Antibody variants against a Butyricimonas plasmid stabilization protein

The plasmid stabilization protein from Butyricimonas has a single tryptophan, on a strand near the start of its sequence. Here an antibody Fv is modelled against that residue and its surroundings. All structures and binding outcomes below are computed predictions, not laboratory measurements.

The target sequence: MEVIWTKKAIESFKELAFYLNNSFGKDITASIIGKVTRRVNDLLRNPLLGKEYESSNFLKYEFRFFVINKQTKVFYFIQGEFVYIVLVFDVRQDIRRIHEMLSSIK

The starting antibody: VH: EVQLVESGGGLVKPGGSLRLSCAASGFTFSDYSMHWVRQTPEKRLEWVATILLGGGYTYFPDSVKGRFTISRDNAKNSLYLQMNSLRAEDTAVYYCARLVRMAERYLGEAMGVWGQGTTVTVSS VL: DIVMTQTPLSLSVTPGQPASISCKSSQRPPIDDASNALNWYLQKPGQSPQLLIYYLSNRASGVPDRFSGSGSGTDFTLKISRVEAEDVGVYYCMQRSQFPFTFGGGTKVEIK

Backbone model:
């Protein structure tokens, strides 16, 4: 497996980093970003690591997700030899945006 | 300081074999996928091989599949390319490379890194 | 395989003037939102390639802000707002949205 970050994933990851830095400072931000990166790399060996996103039935792709520190969700799907990272989201932001953001993935 | 240093290039006859090495330093080698890219005498860049973190998964273009093998030794921070059944078209400068992770910009360590290259010449 | 076509093949630029390099892919990736998996490299004379831009528009560490990348679909652009003597070399685009990973043919940038 190889990993590709989608446009939405990069945008949401930048928003997360900004949110974490403003809310918790540089050291906590670096720690969480490092954990996200490590778990994304784990998908290269075990792409089914994350849980199935139950509402995928109304979406174009079969999304999966994993959680970092109980608050940061990373959404992805598998197609061919690639794992696509589609959204990085902190649940303390606006949860209602998750489904909307996933539905925009084309 | 992140460094990649290739070695093992040389002159080989068609049908021969050669093993390239890449020594890595200045980063946690076992955390990165590693790649080989070659530059032809015409200055075209061609991706040659990819190996994932644990070394269990490898990828090749059709032009070298079945002839080239990529391996890594994470304990020695070393990457290898075994090249068999060499052809004149394999003549190139071979670079080992590490791609940047998306997160590295925020950690102050964002680098795509290429070695200096090692020259392979396949000629009668 | 995705063919990456760069234009122009060479540029001769007066120092301080802008430069623009085009890279066009022969097909879209299977996932439209992943078309941003495009890198730019610079190979200065006598050196190995170095990463300039990754994921369409993100500058690598130490790359000046006069370099910018953009694009969508199959059309991608690298811009240099003010070319300096140190920018001389060959520029390559690379797609990694689909195996095999493929490079453009290169664009040589020279100073007038």
């Amino acid at each position: 497996m190889e990993v590709i970050w989608t446009k939405k994933a990069i945008e949401s990851f930048k928003e997360l980093a900004f949110y974490l830095n403003n809310s918790f400072g540089k050291d906590i931000t670096a720690s969480i970003i490092g954990k996200v990166t490590r778990r994304v790399n784990d998908l290269l060996r075990n792409p089914l690591l994350g849980k199935e996103y139950e509402s995928s039935n109304f979406l174009k792709y079969e999304f999966r997700f994993f959680v970092i520190n109980k608050q940061t969700k990373v959404f992805y799907f598998i197609q061919g030899e690639f794992v696509y990272i589609v959204l990085v989201f902190d649940v303390r932001q606006d949860i209602r945006r998750i489904h909307e953001m996933l539905s925009s993935i084309k | 300081e992140v460094q990649l240093v290739e070695s093992g290039g040389g002159l080989v006859k068609p049908g021969g074999s050669l093993r390239l090495s890449c020594a890595a330093s200045g980063f946690t080698f076992s955390d990165y996928s590693m790649h080989w890219v070659r530059q032809t005498p015409e200055k075209r860049l061609e991706w040659v091989a990819t190996i994932l973190l644990g070394g269990g998964y490898t990828y090749f273009p059709d032009s070298v599949k079945g002839r080239f093998t990529i391996s890594r030794d994470n304990a020695k921070n070393s990457l290898y390319l075994q090249m068999n059944s060499l052809r004149a078209e394999d003549t190139a400068v071979y670079y080992c490379a590490r791609l940047v992770r998306m997160a590295e910009r925020y950690l102050g360590e964002a680098m795509g890194v290429w070695g200096q290259g090692t020259t392979v010449t396949v000629s009668s | 395989d995705i063919v990456m076509t760069q234009t122009p093949l060479s540029l001769s630029v007066t120092p301080g003037q802008p430069a623009s390099i085009s890279c066009k892919s022969s097909q879209r990736p299977p996932i439209d939102d992943a078309s941003n998996a495009l890198n730019w490299y610079l190979q200065k004379p006598g050196q190995s390639p170095q990463l300039l831009i990754y994921y369409l528009s993100n500058r690598a560490s130490g790359v000046p802000d006069r370099f910018s990348g953009s694009g969508s679909g199959t059309d991608f652009t690298l811009k240099i707002s003010r070319v300096e003597a140190e920018d001389v070399g060959v520029y390559y685009c690379m797609q990694r949205s689909q195996f095999p990973f493929t490079f453009g043919g290169g664009t040589k940038v020279e100073i007038k």

The tryptophan is W5. Antibody residues are labelled heavy-chain or light-chain and numbered sequentially along each chain, while unlabelled residues belong to the target. Each trial makes replacements in the current lead, the best design so far.

Q: How does heavy-chain R101I/light-chain D33L affect the favourability of binding?

A: It is predicted to go down, so the starting design stays. The CDR-H3 arginine only grazes T37 and N41, but the CDR-L1 aspartate hydrogen bonds to T6 and the backbone of K7 and K8. A leucine side chain cannot hydrogen bond, which may be the cost, though the variant has no reliable placement and neither replacement is tested alone.

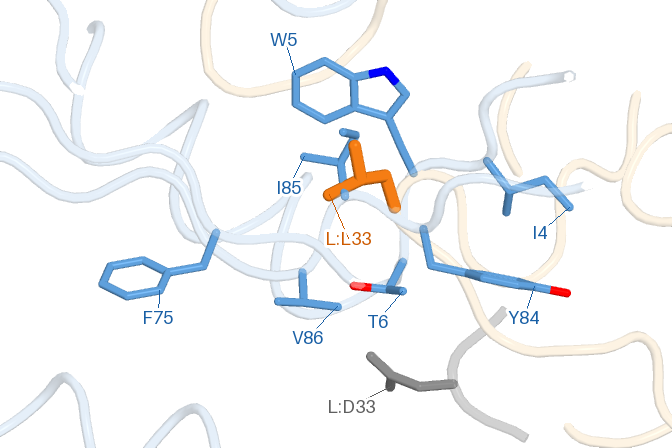
Light-chain D33L laid onto the earlier pose near W5 and T6, with the old side chain gray, the new one orange and target residues blue. These views use one predicted model apiece and draw its polar contacts as dashes; the text follows the consensus of the predictions, so the two can differ.

Q: Is it true that heavy-chain S33N would leave binding unaffected?

A: No, predicted binding rises, and this becomes the current lead. The CDR-H1 serine just brushes L44. Asparagine rests against E2 and hydrogen bonds to both E2 and the backbone of M1. Its longer amide side chain seems to reach polar partners that serine cannot.

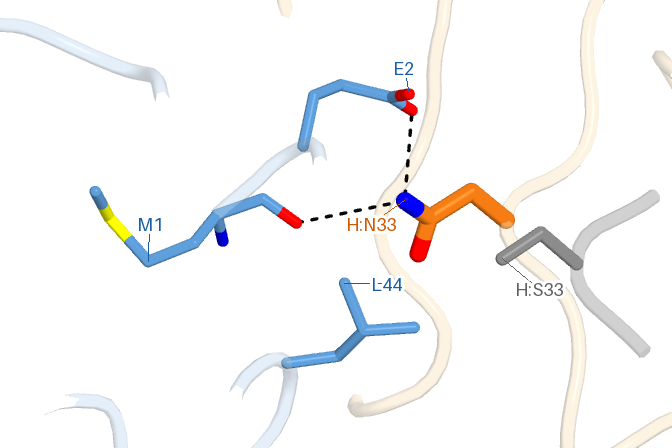
Heavy-chain S33N beside target M1, E2 and L44.

Q: What happens when the binder carries heavy-chain Y106A/L107T?

A: Predicted binding deteriorates sharply, and the pair is dropped. In CDR-H3, the tyrosine lies against I33 on a target helix, while the leucine skims G34 and T37. The variant cannot be placed with confidence, but both replacements shed nonpolar surface that plausibly covers this helix.

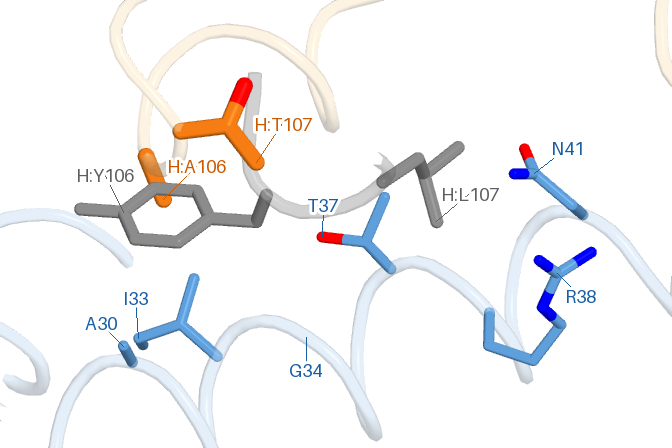
Heavy-chain Y106A/L107T laid onto the earlier pose near target I33, G34 and T37.

Q: Does the light-chain I31V variant lose affinity?

A: No, modelled affinity is about the same, and the current lead stays. The CDR-L1 isoleucine nestles among Y61, F77 and Y84. Valine, one carbon smaller, keeps F77 and Y84, while light-chain D33 loses its backbone hydrogen bond with K7. Neither that bond nor the Y61 contact appears essential.

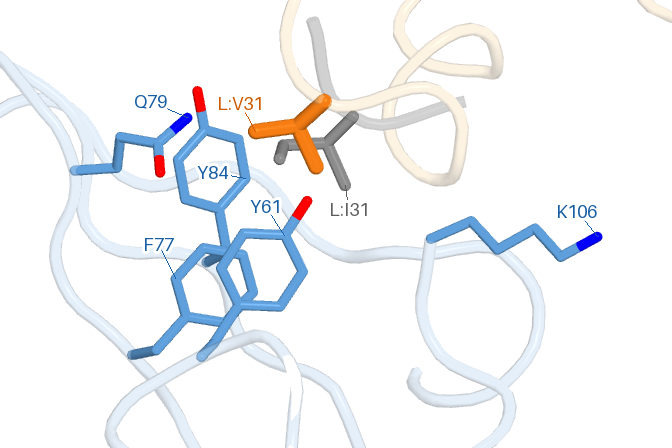
Light-chain I31V with target Y61, F77 and Y84.

Q: Would you expect heavy-chain R101T/light-chain I31F to help the binder engage?

A: No, it is predicted to hinder engagement badly and is not kept. In the current lead, the arginine hydrogen bonds to N41 and the isoleucine meets its three aromatic partners. Threonine may be too short and phenylalanine too bulky, but with no trustworthy pose, the cause stays open.

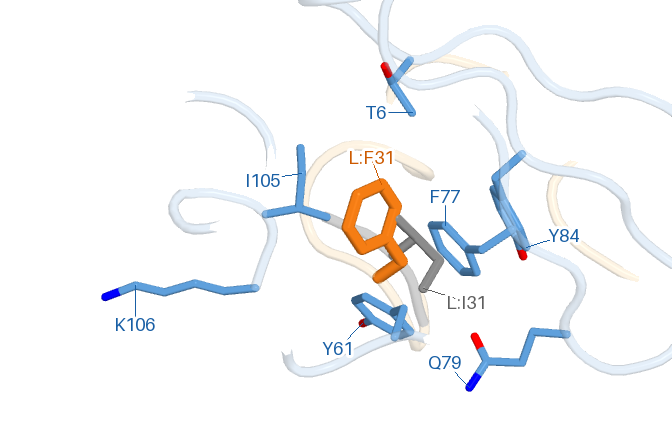
Light-chain I31F near target Y61, F77 and Y84.

Q: How does heavy-chain Y106I/light-chain F99I affect the favourability of binding?

A: It goes down in the prediction, so the current lead holds. The tyrosine contacts I33, and the CDR-L3 phenylalanine spreads across E2, E81 and F82. Isoleucine is also hydrophobic, but may fit poorly where a flat ring lies. The new contacts are uncertain, and either replacement could be responsible.

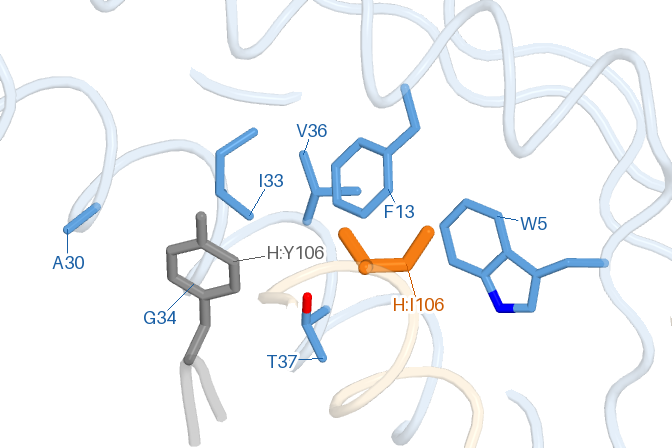
Heavy-chain Y106I laid onto the earlier pose near target F13, I33 and T37.

Q: Is it true that light-chain I31W/F99K would leave binding unaffected?

A: No, computed binding drops steeply, and both are discarded. Tryptophan could crowd the space beside Y61, F77 and Y84. Lysine might complement the acidic E2 and E81, but it gives up the ring against F82. No dependable pose emerges to check either idea.

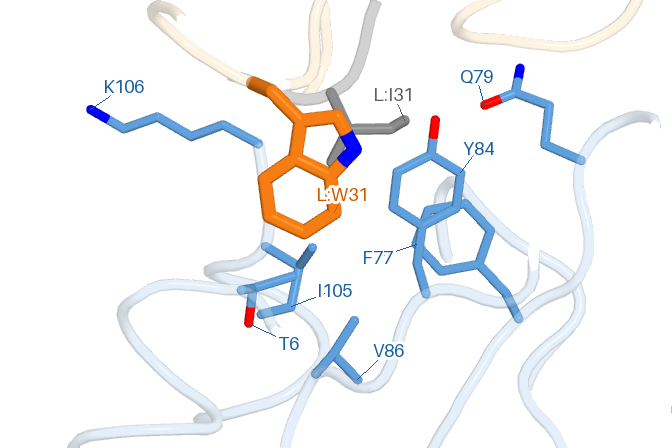
Light-chain I31W near target F77, Y84 and K106.

Q: What happens when the binder carries heavy-chain M102F/light-chain D32E?

A: Predicted binding improves greatly, and both join the current lead. The CDR-H3 methionine touches W5 and I10, and phenylalanine keeps both while adding F13. In CDR-L1, glutamate makes the same backbone hydrogen bond with K106 as aspartate.

A rigid ring filling the hydrophobic patch by W5 is a plausible explanation, though the replacements are never separated. The gain comes despite heavy-chain N33 losing its packing with E2, heavy-chain R101 its bond to N41, and light-chain R96 its bond to the V3 backbone.

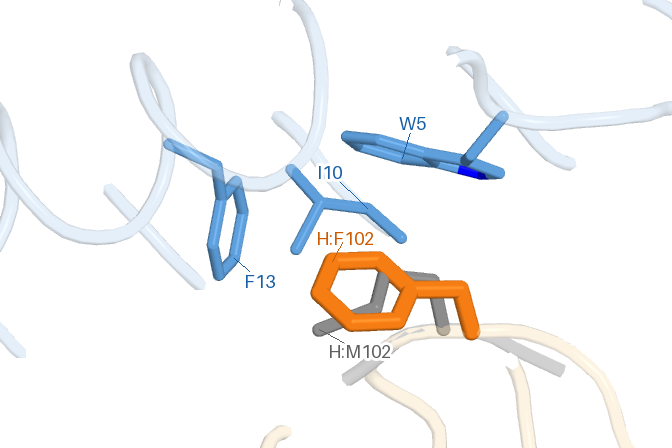
Heavy-chain M102F with target W5, I10 and F13.

Q: Does the light-chain Y55M/F99I variant lose affinity?

A: Yes, much predicted affinity is lost, and the current lead stands. The CDR-L2 tyrosine covers I4, W5 and I10 and hydrogen bonds to the W5 backbone, a double role that methionine is poorly equipped for. The ring facing E2, E81 and F82 also goes. Either loss may matter, as the variant's placement is unresolved.

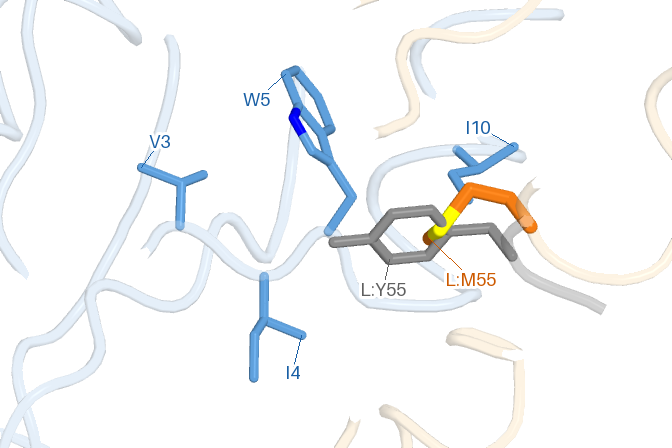
Light-chain Y55M beside target I4, W5 and I10.

Q: Would you expect light-chain D33Q to help the binder engage?

A: No, modelled engagement is far weaker, so aspartate stays. It contacts T6 and K106 and hydrogen bonds with the backbones of K7 and K106. Glutamine retains only the T6 contact, and light-chain E32 loses its backbone bond with K106 too. The short acidic side chain appears to hold this loop against the target's C-terminal end.

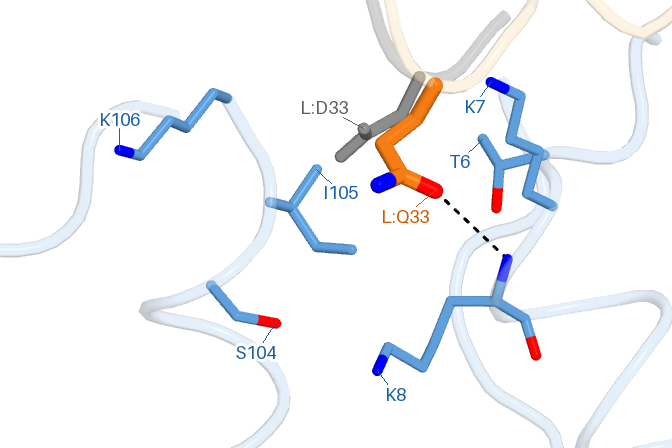
Light-chain D33Q with target T6, K7 and K106.

Q: How does heavy-chain Y59R/light-chain S97L affect the favourability of binding?

A: It is essentially unaffected in the prediction, and neither is adopted. In CDR-H2, arginine keeps the tyrosine's contact with E81 and adds a salt bridge. In CDR-L3, leucine only skirts I4, F82 and Y84, as serine does. The salt bridge may simply repay the cost of taking its charges out of water.

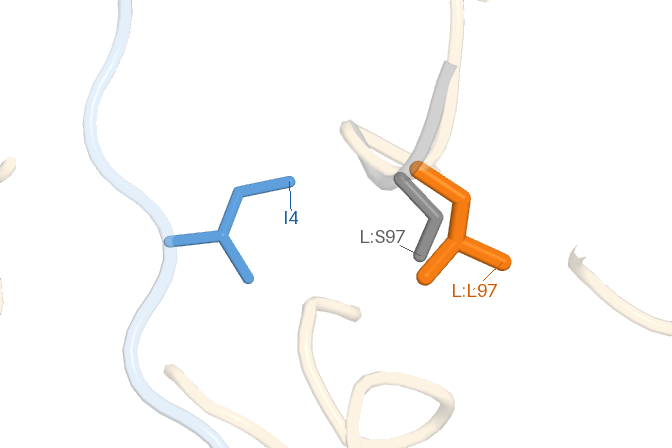
Light-chain S97L near target I4.

Q: Is it true that heavy-chain L52N/light-chain I31V would leave binding unaffected?

A: No, computed binding rises, and both enter the current lead. The CDR-H2 leucine presses on M1, whereas asparagine only brushes M1 and L44. Valine again keeps F77 and Y84 but not Y61, and light-chain D33 again loses its K7 bond.

Elsewhere, heavy-chain N33 regains its packing with E2, while heavy-chain Y59 and light-chain R96 hydrogen bond to the backbones of M1 and V3, respectively. Since valine alone is neutral in an earlier background, asparagine may be letting the target's N-terminus settle, though it is not tested alone.

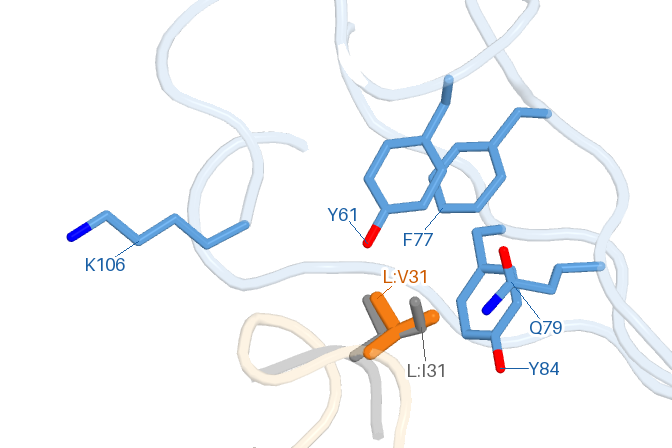
Light-chain I31V among target Y61, F77 and Y84.

Q: What happens when the binder carries light-chain V31F?

A: Predicted binding deteriorates, so valine stays. Phenylalanine reaches Y61 as well as F77 and Y84, and light-chain D33 recovers its K7 bond. However, light-chain E32 and light-chain D33 lose their hydrogen bonds to K106, and heavy-chain N33 loses its packing with E2. The ring seems to gain contact by displacing more valuable interactions.

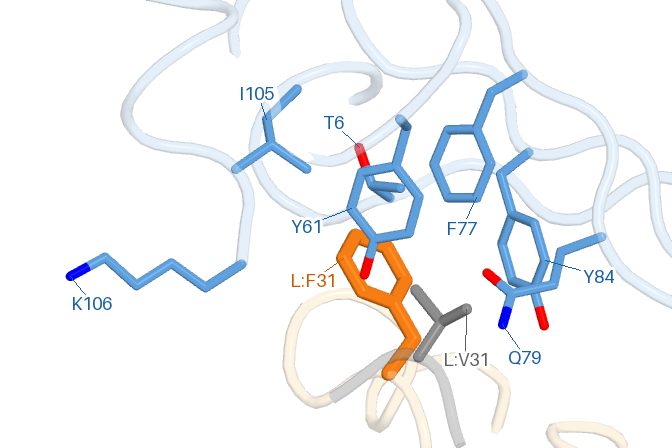
Light-chain V31F with target Y61, F77, Y84 and K106.

Q: Does the light-chain A34L/Q98D variant lose affinity?

A: Yes, the predicted loss is large, and the pair is rejected. The CDR-L1 alanine fits against I4 and Y84, while leucine meets T6 and Y84. In CDR-L3, glutamine and aspartate alike hardly reach F82. Light-chain E32 and light-chain D33 again lose their hold on K106. Leucine may push the loop aside, although the added charge could also contribute.

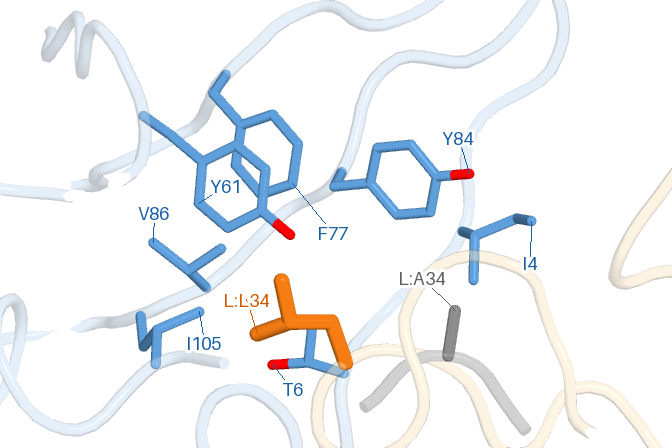
Light-chain A34L near target I4, T6 and Y84.

The best design of the series carries heavy-chain S33N/L52N/M102F and light-chain I31V/D32E. It has a confidently modelled interface and is predicted to bind far better than the start.

Its sequence: VH: EVQLVESGGGLVKPGGSLRLSCAASGFTFSDYNMHWVRQTPEKRLEWVATINLGGGYTYFPDSVKGRFTISRDNAKNSLYLQMNSLRAEDTAVYYCARLVRFAERYLGEAMGVWGQGTTVTVSS VL: DIVMTQTPLSLSVTPGQPASISCKSSQRPPVEDASNALNWYLQKPGQSPQLLIYYLSNRASGVPDRFSGSGSGTDFTLKISRVEAEDVGVYYCMQRSQFPFTFGGGTKVEIK

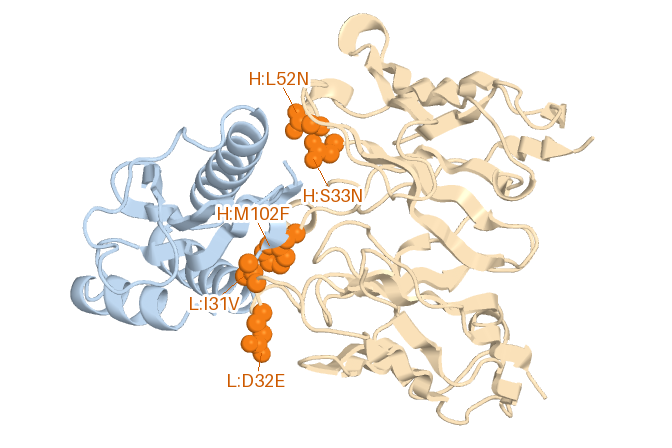
The whole final complex, with the target pale blue, the binder pale orange and side chains that differ from the start as orange spheres.

What does this target want from a binder? The predictions favor aromatic rings over its hydrophobic patches: heavy-chain F102 and light-chain Y55 around W5 and I10, heavy-chain Y106 against F13 and I33, and light-chain F99 against F82. The evidence for these rings comes from paired replacements, so their individual worth is uncertain. Near M1 and E2, the predictions favor polar partners, with asparagine at heavy-chain 33 and perhaps heavy-chain 52, alongside the salt bridge from light-chain R96 to E2.

In CDR-L1, they favor a compact loop that stays bonded to K106, with valine or isoleucine at light-chain 31, aspartate at light-chain 33 and probably alanine at light-chain 34. They argue against adding bulk at those three positions or stripping rings from the interface, and an extra contact seems a poor trade for the hydrogen bonds to K106.